# Fitting a minibinder to the strands of an RHS repeat protein

The surface that this binder covered was a long run of beta strands and their connecting loops, studded with tyrosines, phenylalanines and leucines, with charged side chains scattered among them. It belonged to an RHS repeat protein from unclassified Nitrospira, possibly a single domain of it.

The target sequence was: MTVVDEIEAVALERSWRATARLTDALNQITRFTYDPANGNLLTITDPRTHTTTVTYNAFGQPSSVTNPLNHSSTFEYDAVGNLIASTDPVGNKTQQSYDAVSRLTALIDPRGKTTQFDYDPVNQVSQITDALSGVTGFAYDPNGNLLTLTDAKNQTTTYTYDTMDRLATRKDALNRTESYGYVGEKNRARLVF

The starting design, a 63-residue minibinder with four helices, was: MRREEMRRIFDRMLAEGIPHRRLARAFDLSDLENFLILLEFAFELGNGQLIVEVIQARREARR

The two are predicted to dock like this:
Amino acid sequence: MTVVDEIEAVALERSWRATARLTDALNQITRFTYDPANGNLLTITDPRTHTTTVTYNAFGQPSSVTNPLNHSSTFEYDAVGNLIASTDPVGNKTQQSYDAVSRLTALIDPRGKTTQFDYDPVNQVSQITDALSGVTGFAYDPNGNLLTLTDAKNQTTTYTYDTMDRLATRKDALNRTESYGYVGEKNRARLVF
Amino acid sequence: MRREEMRRIFDRMLAEGIPHRRLARAFDLSDLENFLILLEFAFELGNGQLIVEVIQARREARR
């Protein structure tokens, strides 16, 4: 069971919602803190009291994440707010390219190896091309649910959905089927790329 | 069971190489519980870029 408490800051009114917590089924608590002036997430502290810290640039964008060992990753943005670079604690840089409507088109790893993303006319990922020119293709139903994923070895995974567009089954290329059940008609996430 | 369902979808999207930007936006992050659960998943991975994308997606969802 997950129990959530939120305290969130509303700076202009001095409303004091500056912390939150998650309590899992074993009563282990993850704690979150926020800047009361602007509502930015500042820290995440796990049940073993290990803290991750987030800092922000002048535009309110996350500029660094520092892990419990005091190792920092940094993040750079373009003029429209897209994340264009991530640098890990040892200096390995991953870069991202975007099209004119801010969709991710390329991911470049620290060695310069590029993954490319292509989109269909309705803004769904239609294929991913890895650095070895291996292509994974995606097909969708009219509601935008993912129906098939075909990998570079031409092996196809097939998905089905219930009447509420919730993932019902996943069948891999070896016909091994995974089924999902739902209780009630509450929040759901769809498998949409 | 919300957490378990989110974990299954999260793990699948990671395994298929879906961009972190889209993974973070696949969940309704206007919902506080969803936000904190997804943020915890990103934290458990030690994935700073995913943490950043989840934070940004939450800010967008709350506008």

All structures were computed, as was every verdict on binding; nothing was measured. Each trial made one or more swaps in the binder and compared the result with the running best, which changed only when predicted binding improved.

## Helices 1 and 2, and the start of helix 3

Trial 1 made Glu5Val + Arg21Pro + Arg22Glu. Glu5 had rested on the target's Tyr182, and Arg21 had hydrogen-bonded to its Asn82. Arg22 had lain against target Tyr119 and Val125 while bonding to the backbone of Asn123 and Phe193. Predicted binding was reduced. The hydrogen bonds from positions 21 and 22 disappeared, a plausible cost, though no single swap could be blamed.

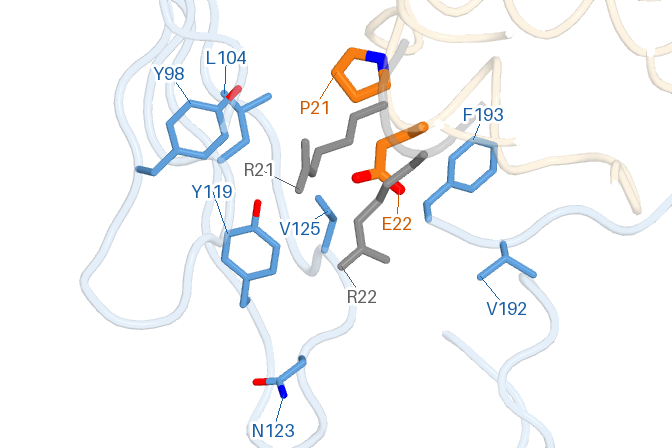
Arg22Glu and Arg21Pro, with old side chains in gray, new ones in orange, and target residues including Tyr98, Leu104 and Phe193 in blue. Throughout, dashed lines are the polar contacts of just the one model drawn; the text follows the consensus of the predictions, so the two can differ.

Trial 2 tried Leu32Glu, replacing a leucine that touched the target's Val4 and Glu6. Predicted binding improved, and this design became the running best. Glu32 had no steady partner, and the binder's Glu33 and Ile37 lost contacts near the target's N terminus. A polar residue may have suited an exposed position, but the contacts did not explain the gain.

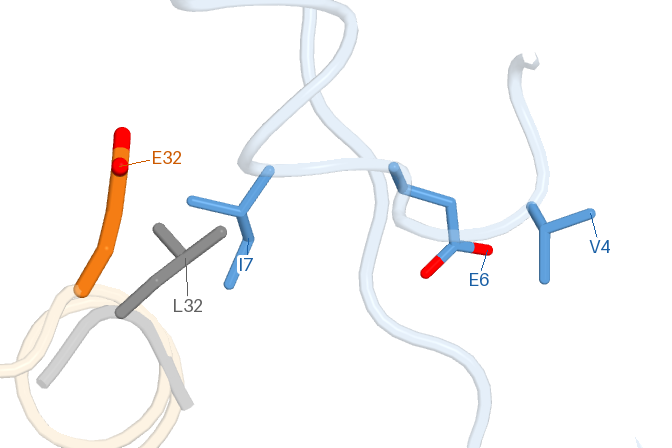
Leu32Glu beside target Val4, Glu6 and Ile7.

## Helix 1 and contacts across the binder

Trial 3 combined Met1Arg + Glu5Arg + Gln56Ile. On the target, Met1 had grazed Glu185, Glu5 had touched Tyr182, and Gln56 had sat on Pro62. The result was reduced predicted binding. Neither arginine found a lasting partner, and Ile56 only brushed target Tyr77 and Leu83, so packing seemed to have been given up for little return.

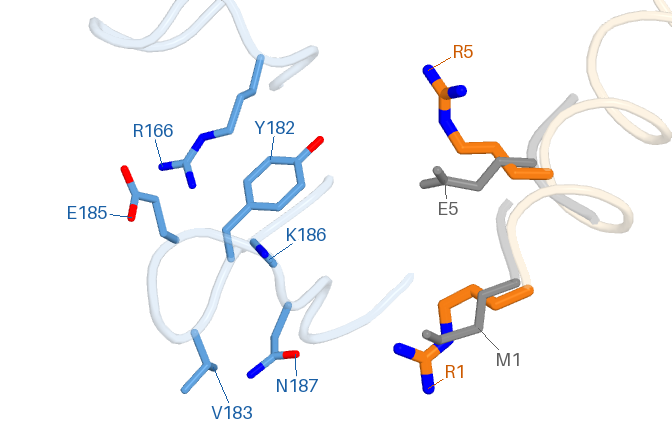
Glu5Arg and Met1Arg near target Tyr182, Glu185 and Asn187.

Trial 4 brought Arg22Glu + Glu53Lys + Arg59Asn. Arg22 had held the target's backbone at Asn123 and Phe193, Glu53 had leaned on its Leu83, and Arg59 had skimmed its Asn40 and Gly60. Predicted binding was greatly reduced. The binder shifted, and none of the new residues made firm contact. Glutamate cannot donate hydrogen bonds to backbone carbonyls as arginine does, which probably contributed.

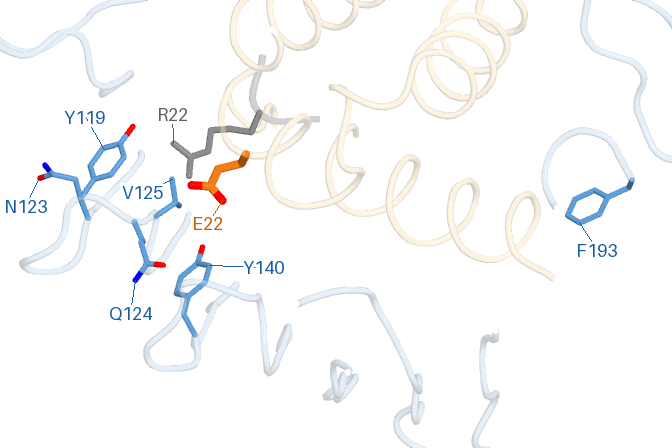
Arg22Glu among target Asn123, Val125 and Phe193.

In trial 5, the swaps were Arg2Lys + Glu16Trp + Val52Met. Arg2 had made a backbone hydrogen bond with target Glu185, Glu16 had bonded to target Tyr159 and Arg170, and Val52 had nestled against target Pro62 and Phe75. A large reduction in predicted binding followed. The binder could no longer be placed reliably, so crowding by the larger side chains remained only a guess.

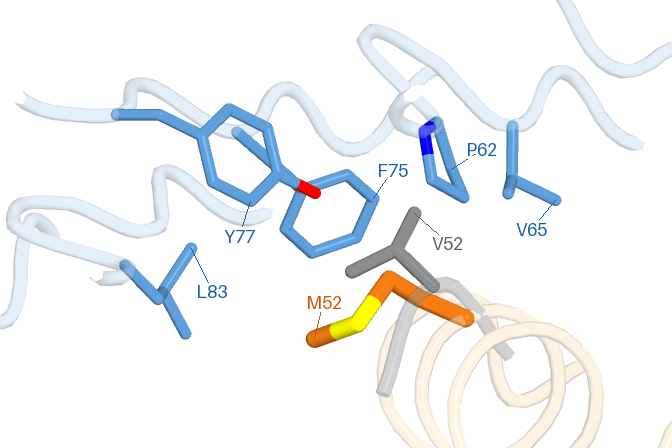
Val52Met with target Pro62, Val65 and Phe75.

Trial 6 tested Met13Asp + Glu32Phe + Glu40His. Met13 had lightly touched target Arg190, Leu191 and Val192, and Glu32 had lacked a steady partner. Glu40 had met target Leu22 and hydrogen-bonded to its Thr30. Predicted binding was sharply reduced, and the binder's placement was again uncertain. A charge beside nonpolar residues or the removal of that hydrogen bond might have been responsible.

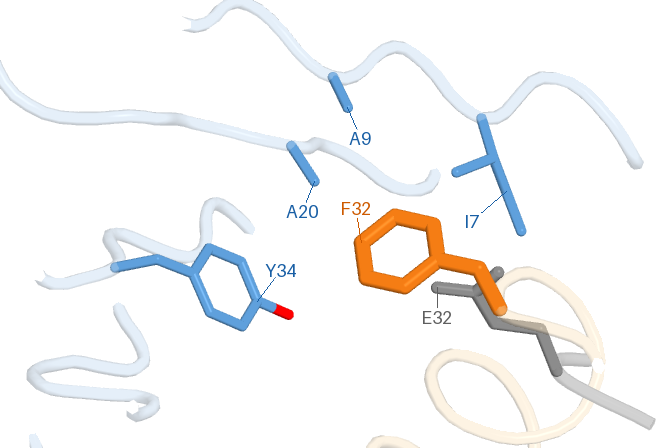
Glu32Phe near target Ile7, Ala20 and Tyr34.

Trial 7 made Met13Ala alone, trimming the side chain that grazed the target around Leu191. This reduced predicted binding. Alanine only just reached target Phe193, suggesting that methionine's length mattered more than its light contacts implied.

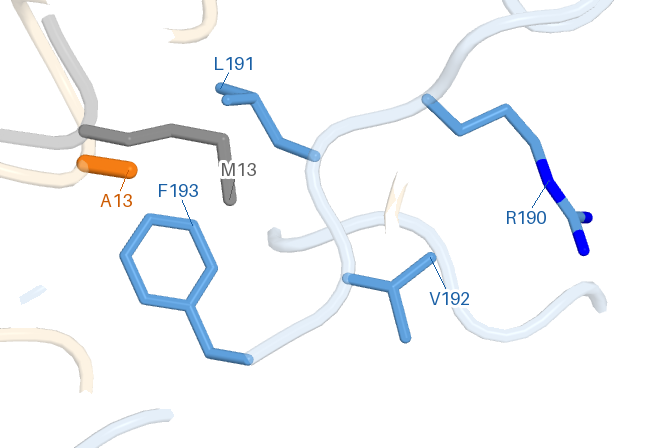
Met13Ala beside target Arg190, Leu191, Val192 and Phe193.

Trial 8 introduced Pro19Arg + Glu32Lys + Arg62Lys. Pro19, in the loop after helix 1, had lain on target Leu104 and Phe117. Glu32 had no regular contact, and Arg62 had sat near the like charge of target Arg14. Predicted binding was much reduced. Arg19 kept proline's partners, but the binder's Arg21 lost its hold on target Asn82, Tyr98 and Ser102. Proline's rigidity may have positioned that neighbour, although the charge reversal at position 32 could also have mattered.

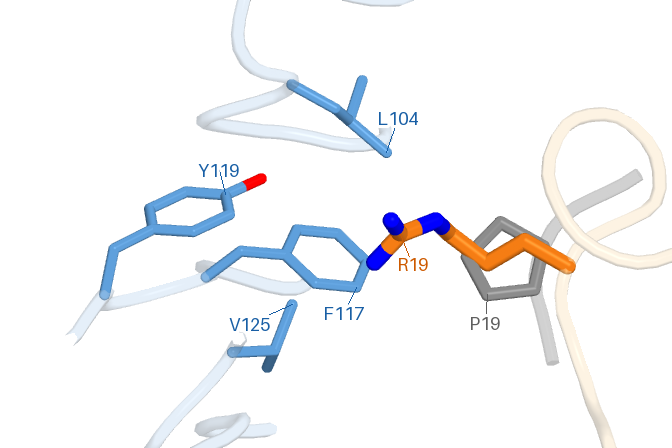
Pro19Arg with target Leu104, Phe117 and Tyr119.

Trial 9 took Glu5Arg by itself, at the contact with target Tyr182. Predicted binding came out reduced. Yet arginine kept that contact, added target Arg188 and Ala189, and bonded to the backbone of Asn187 and Ala189. Placing a positive charge beside the target's Arg188 may have outweighed those additions.

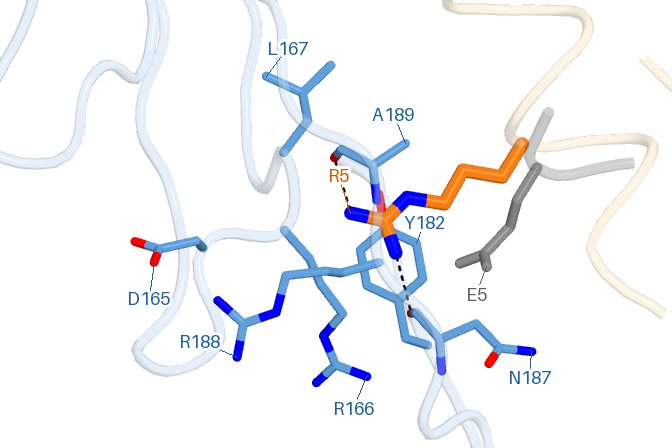
Glu5Arg among target Tyr182, Asn187, Arg188 and Ala189.

Trial 10 used Met13Phe, putting a ring where methionine had skimmed target Arg190 through Val192. The swap reduced predicted binding. Phe13 settled on target Leu191, but the binder's Glu5, Arg21 and Gln49 each lost a contact. Taken with alanine and aspartate, this suggested a preference for a long, flexible, nonpolar side chain.

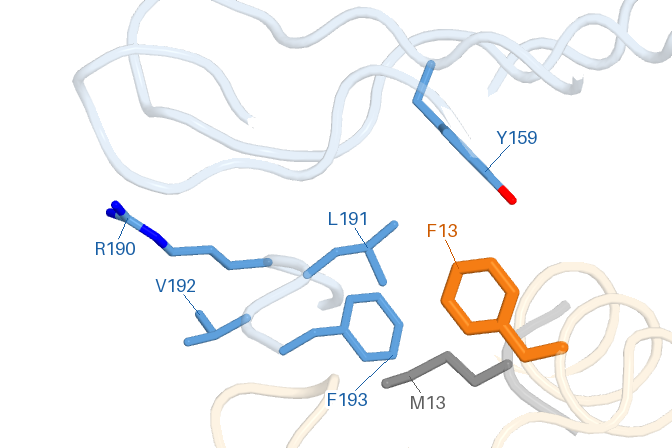
Met13Phe near target Tyr159, Leu191 and Phe193.

Trial 11 joined Glu5Pro + Glu16Lys + Arg59Ala. Glu5 had touched target Tyr182, Glu16 had formed a salt bridge with target Arg170 and a hydrogen bond with Tyr159, and Arg59 had only brushed the surface. Predicted binding was strongly reduced. None of the replacements held a contact. Proline may have disturbed helix 1, and lysine may have been repelled by the target's Arg170.

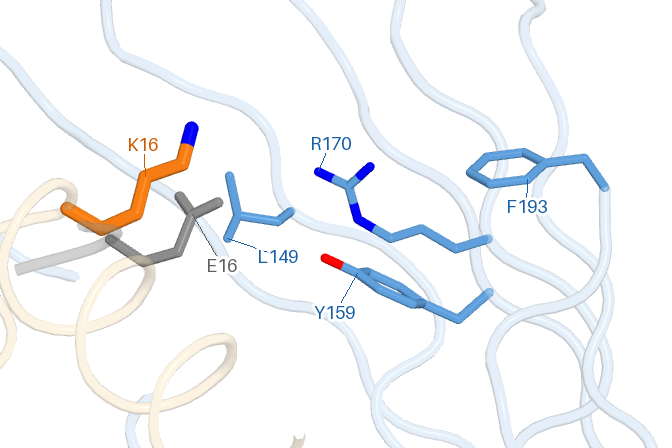
Glu16Lys with target Tyr159, Arg170 and Phe193.

## Helices 2 and 3 on the strands and loops

Trial 12 paired Arg21Tyr + Phe43Asp. Arg21 had lain along target Tyr98, bonding to Asn82 and the Ser102 backbone. Phe43 had covered target Ile44, Asp46 and Thr52. Predicted binding was greatly improved, and both swaps entered the running best. Tyr21 kept the backbone bond and rested against target Tyr98 and Leu104, while Asp43 stayed on target Ile44 and gained a hydrogen bond to Thr52. The ring plausibly suited its largely nonpolar neighbours, and the carboxylate the threonine hydroxyl, but their contributions could not be separated.

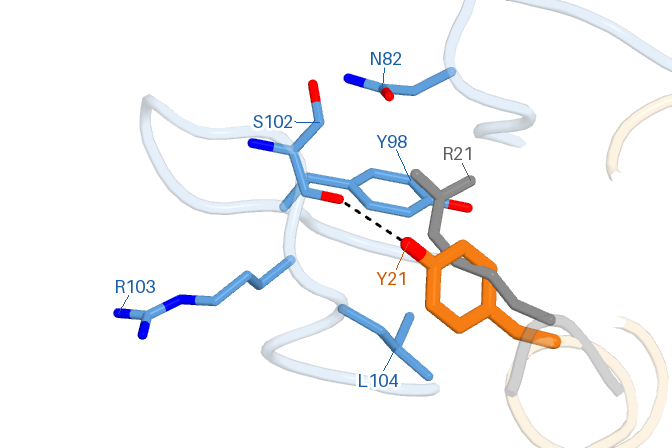
Arg21Tyr beside target Tyr98, Ser102 and Leu104.

## Helix 4 and the loop around target Pro62

Trial 13 made Arg59Gln, where arginine now hydrogen-bonded to the backbone of target Gly60. Predicted binding was essentially unchanged, so the running best stood. Glutamine made the same bond, suggesting that a donor served here without needing a charge.

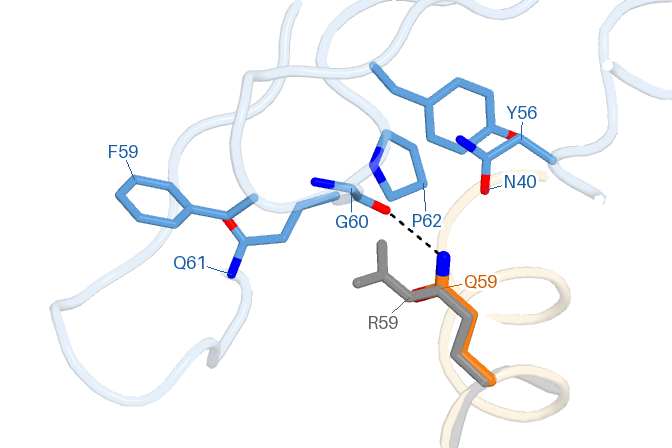
Arg59Gln near target Phe59, Gly60 and Pro62.

Trial 14 tried Gln56Asn + Arg59Gln, changing the residues that met target Pro62 and Gly60, respectively. The pair left predicted binding about level and was not kept. Both contacts survived, and Asn56 added a hydrogen bond to target Tyr77. Such a bond may gain little when it merely replaces one to water.

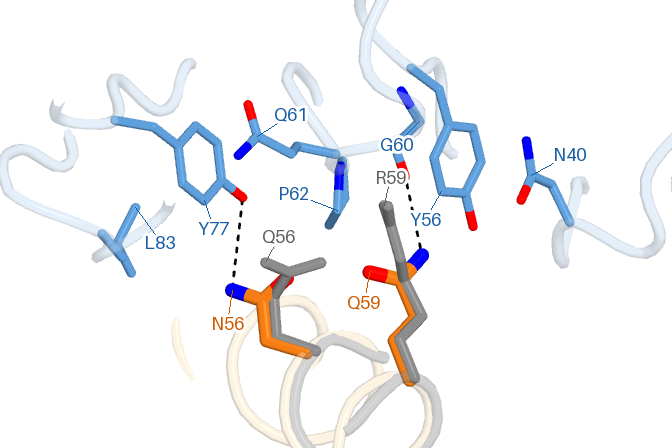
Arg59Gln and Gln56Asn with target Gly60, Pro62 and Tyr77.

## The aromatic patches and their edges

Trial 15 combined Glu16Ala + Tyr21Gln + Ile37Thr. Glu16 had paired with target Arg170, Tyr21 had engaged target Tyr98, Ser102 and Leu104, and Ile37 had leaned on target Leu22. Predicted binding improved, and all three swaps were carried forward. Ala16 tucked against target Phe138 and Phe193, and the binder's Met13 also reached that second ring. Gln21 bonded to the target backbone at both Ser102 and Leu104, while Thr37 scarcely met target Leu22. Closer nonpolar packing and the added backbone bond may together have repaid the lost salt bridge.

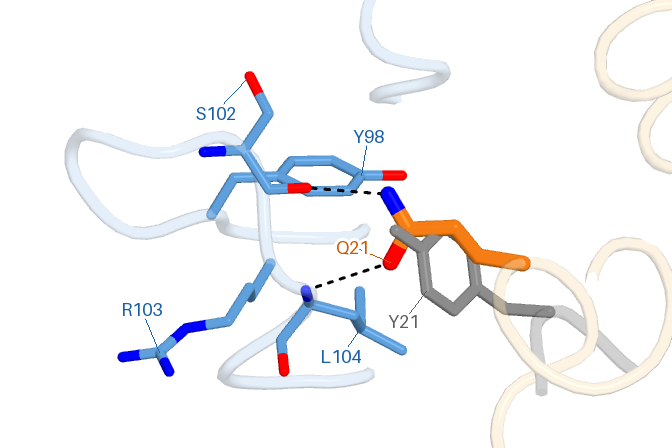
Tyr21Gln beside target Tyr98, Ser102, Arg103 and Leu104.

Trial 16 tested Glu5Val, with the glutamate now resting on target Ala189. There was no clear change in predicted binding, and Glu5 stayed. Valine touched both Tyr182 and Ala189 on the target. A negative charge therefore seemed dispensable here, even though arginine had been unfavorable.

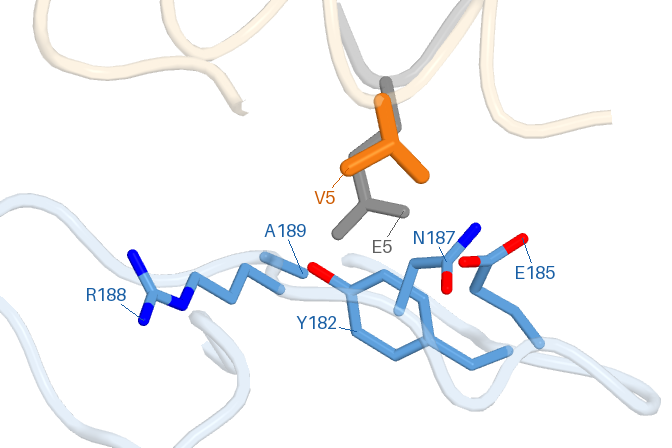
Glu5Val near target Tyr182, Arg188 and Ala189.

## The nonpolar faces of helices 3 and 4

Trial 17 brought Gly17Ala + Leu36Glu + Ile55Leu. On the target, Gly17 had grazed Phe117 and Ile128, Leu36 had covered Leu22 and Phe32, and Ile55 had sat on Val54 and Pro62. Predicted binding was reduced. Glu36 lost target Leu22 but bonded to Tyr34, Leu55 added target Leu41, and Ala17 had no steady partner. The binder's Gln21 also lost both backbone bonds. Either charge on a nonpolar patch or an altered binder loop could have accounted for the result.

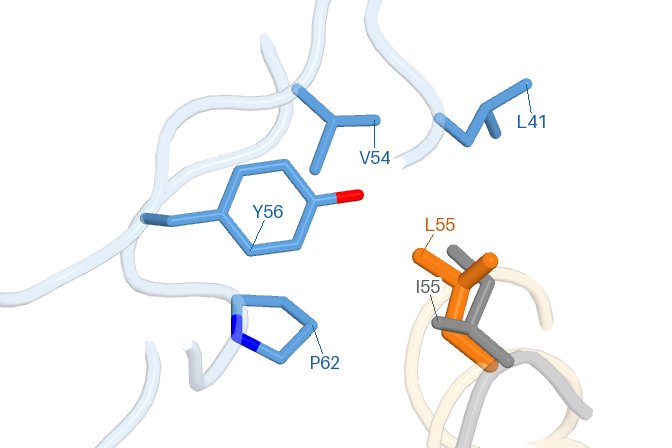
Ile55Leu among target Leu41, Val54, Tyr56 and Pro62.

Trial 18 made Ile55Val, shortening the side chain on target Val54 and Pro62. Predicted binding held roughly steady, so isoleucine remained. Valine kept target Pro62 and exchanged Val54 for Tyr56, suggesting some tolerance for a smaller branched residue.

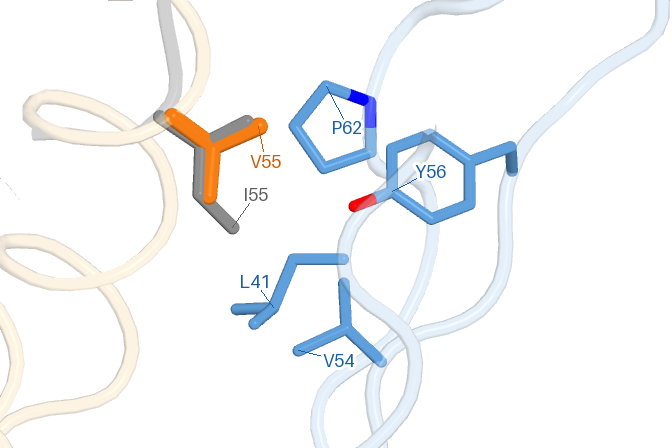
Ile55Val with target Leu41, Val54, Tyr56 and Pro62.

## The whole interface

The best design overall came from trial 15 and differed from the start by Glu16Ala + Arg21Gln + Leu32Glu + Ile37Thr + Phe43Asp. Its predicted binding was greatly improved over the starting design, and its interface was modelled with confidence.

Its sequence was: MRREEMRRIFDRMLAAGIPHQRLARAFDLSDEENFLTLLEFADELGNGQLIVEVIQARREARR

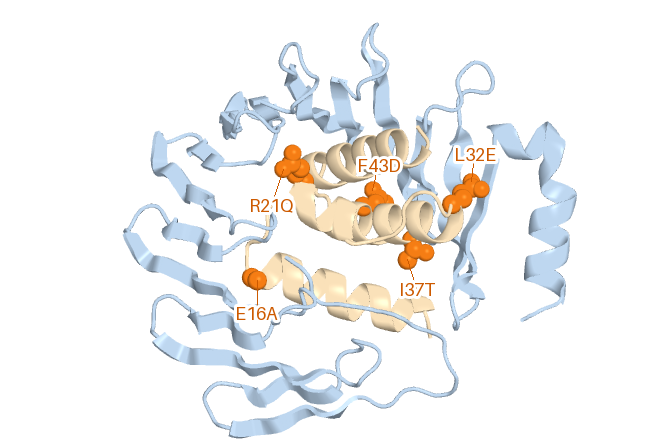
The final complex, with the target in pale blue, the binder in pale orange, and side chains that differ from the start as orange spheres.

The predictions favored a binder that covered two nonpolar regions. In one, the binder's flexible Met13, small Ala16 and Ile18 gathered around target Phe193, with the binder's Pro19 on target Leu104 and Phe117. In the other, binder Leu36 and Leu39 met target Phe32, while binder Val52 and Ile55 flanked target Pro62.

Around that packing, they favored hydrogen-bond donors at binder positions 21 and 22, facing the target's backbone. Acidic side chains at positions 32, 40 and 43 met the hydroxyls of target Tyr34, Thr30 and Thr52, respectively. Single swaps supported Met13 and Glu32; the other preferences rested on grouped swaps or modelled contacts. Valine was tolerated at binder positions 5 and 55, and glutamine at 59.

The predictions argued against arginine at binder position 5 and against alanine or phenylalanine at 13. Less directly, they disfavored reversing the charge of Arg22, replacing Pro19 with arginine, and putting an acid in place of Leu36. Extra contacts alone did not ensure better predicted binding: a side chain's size and charge apparently had to suit its neighbours too.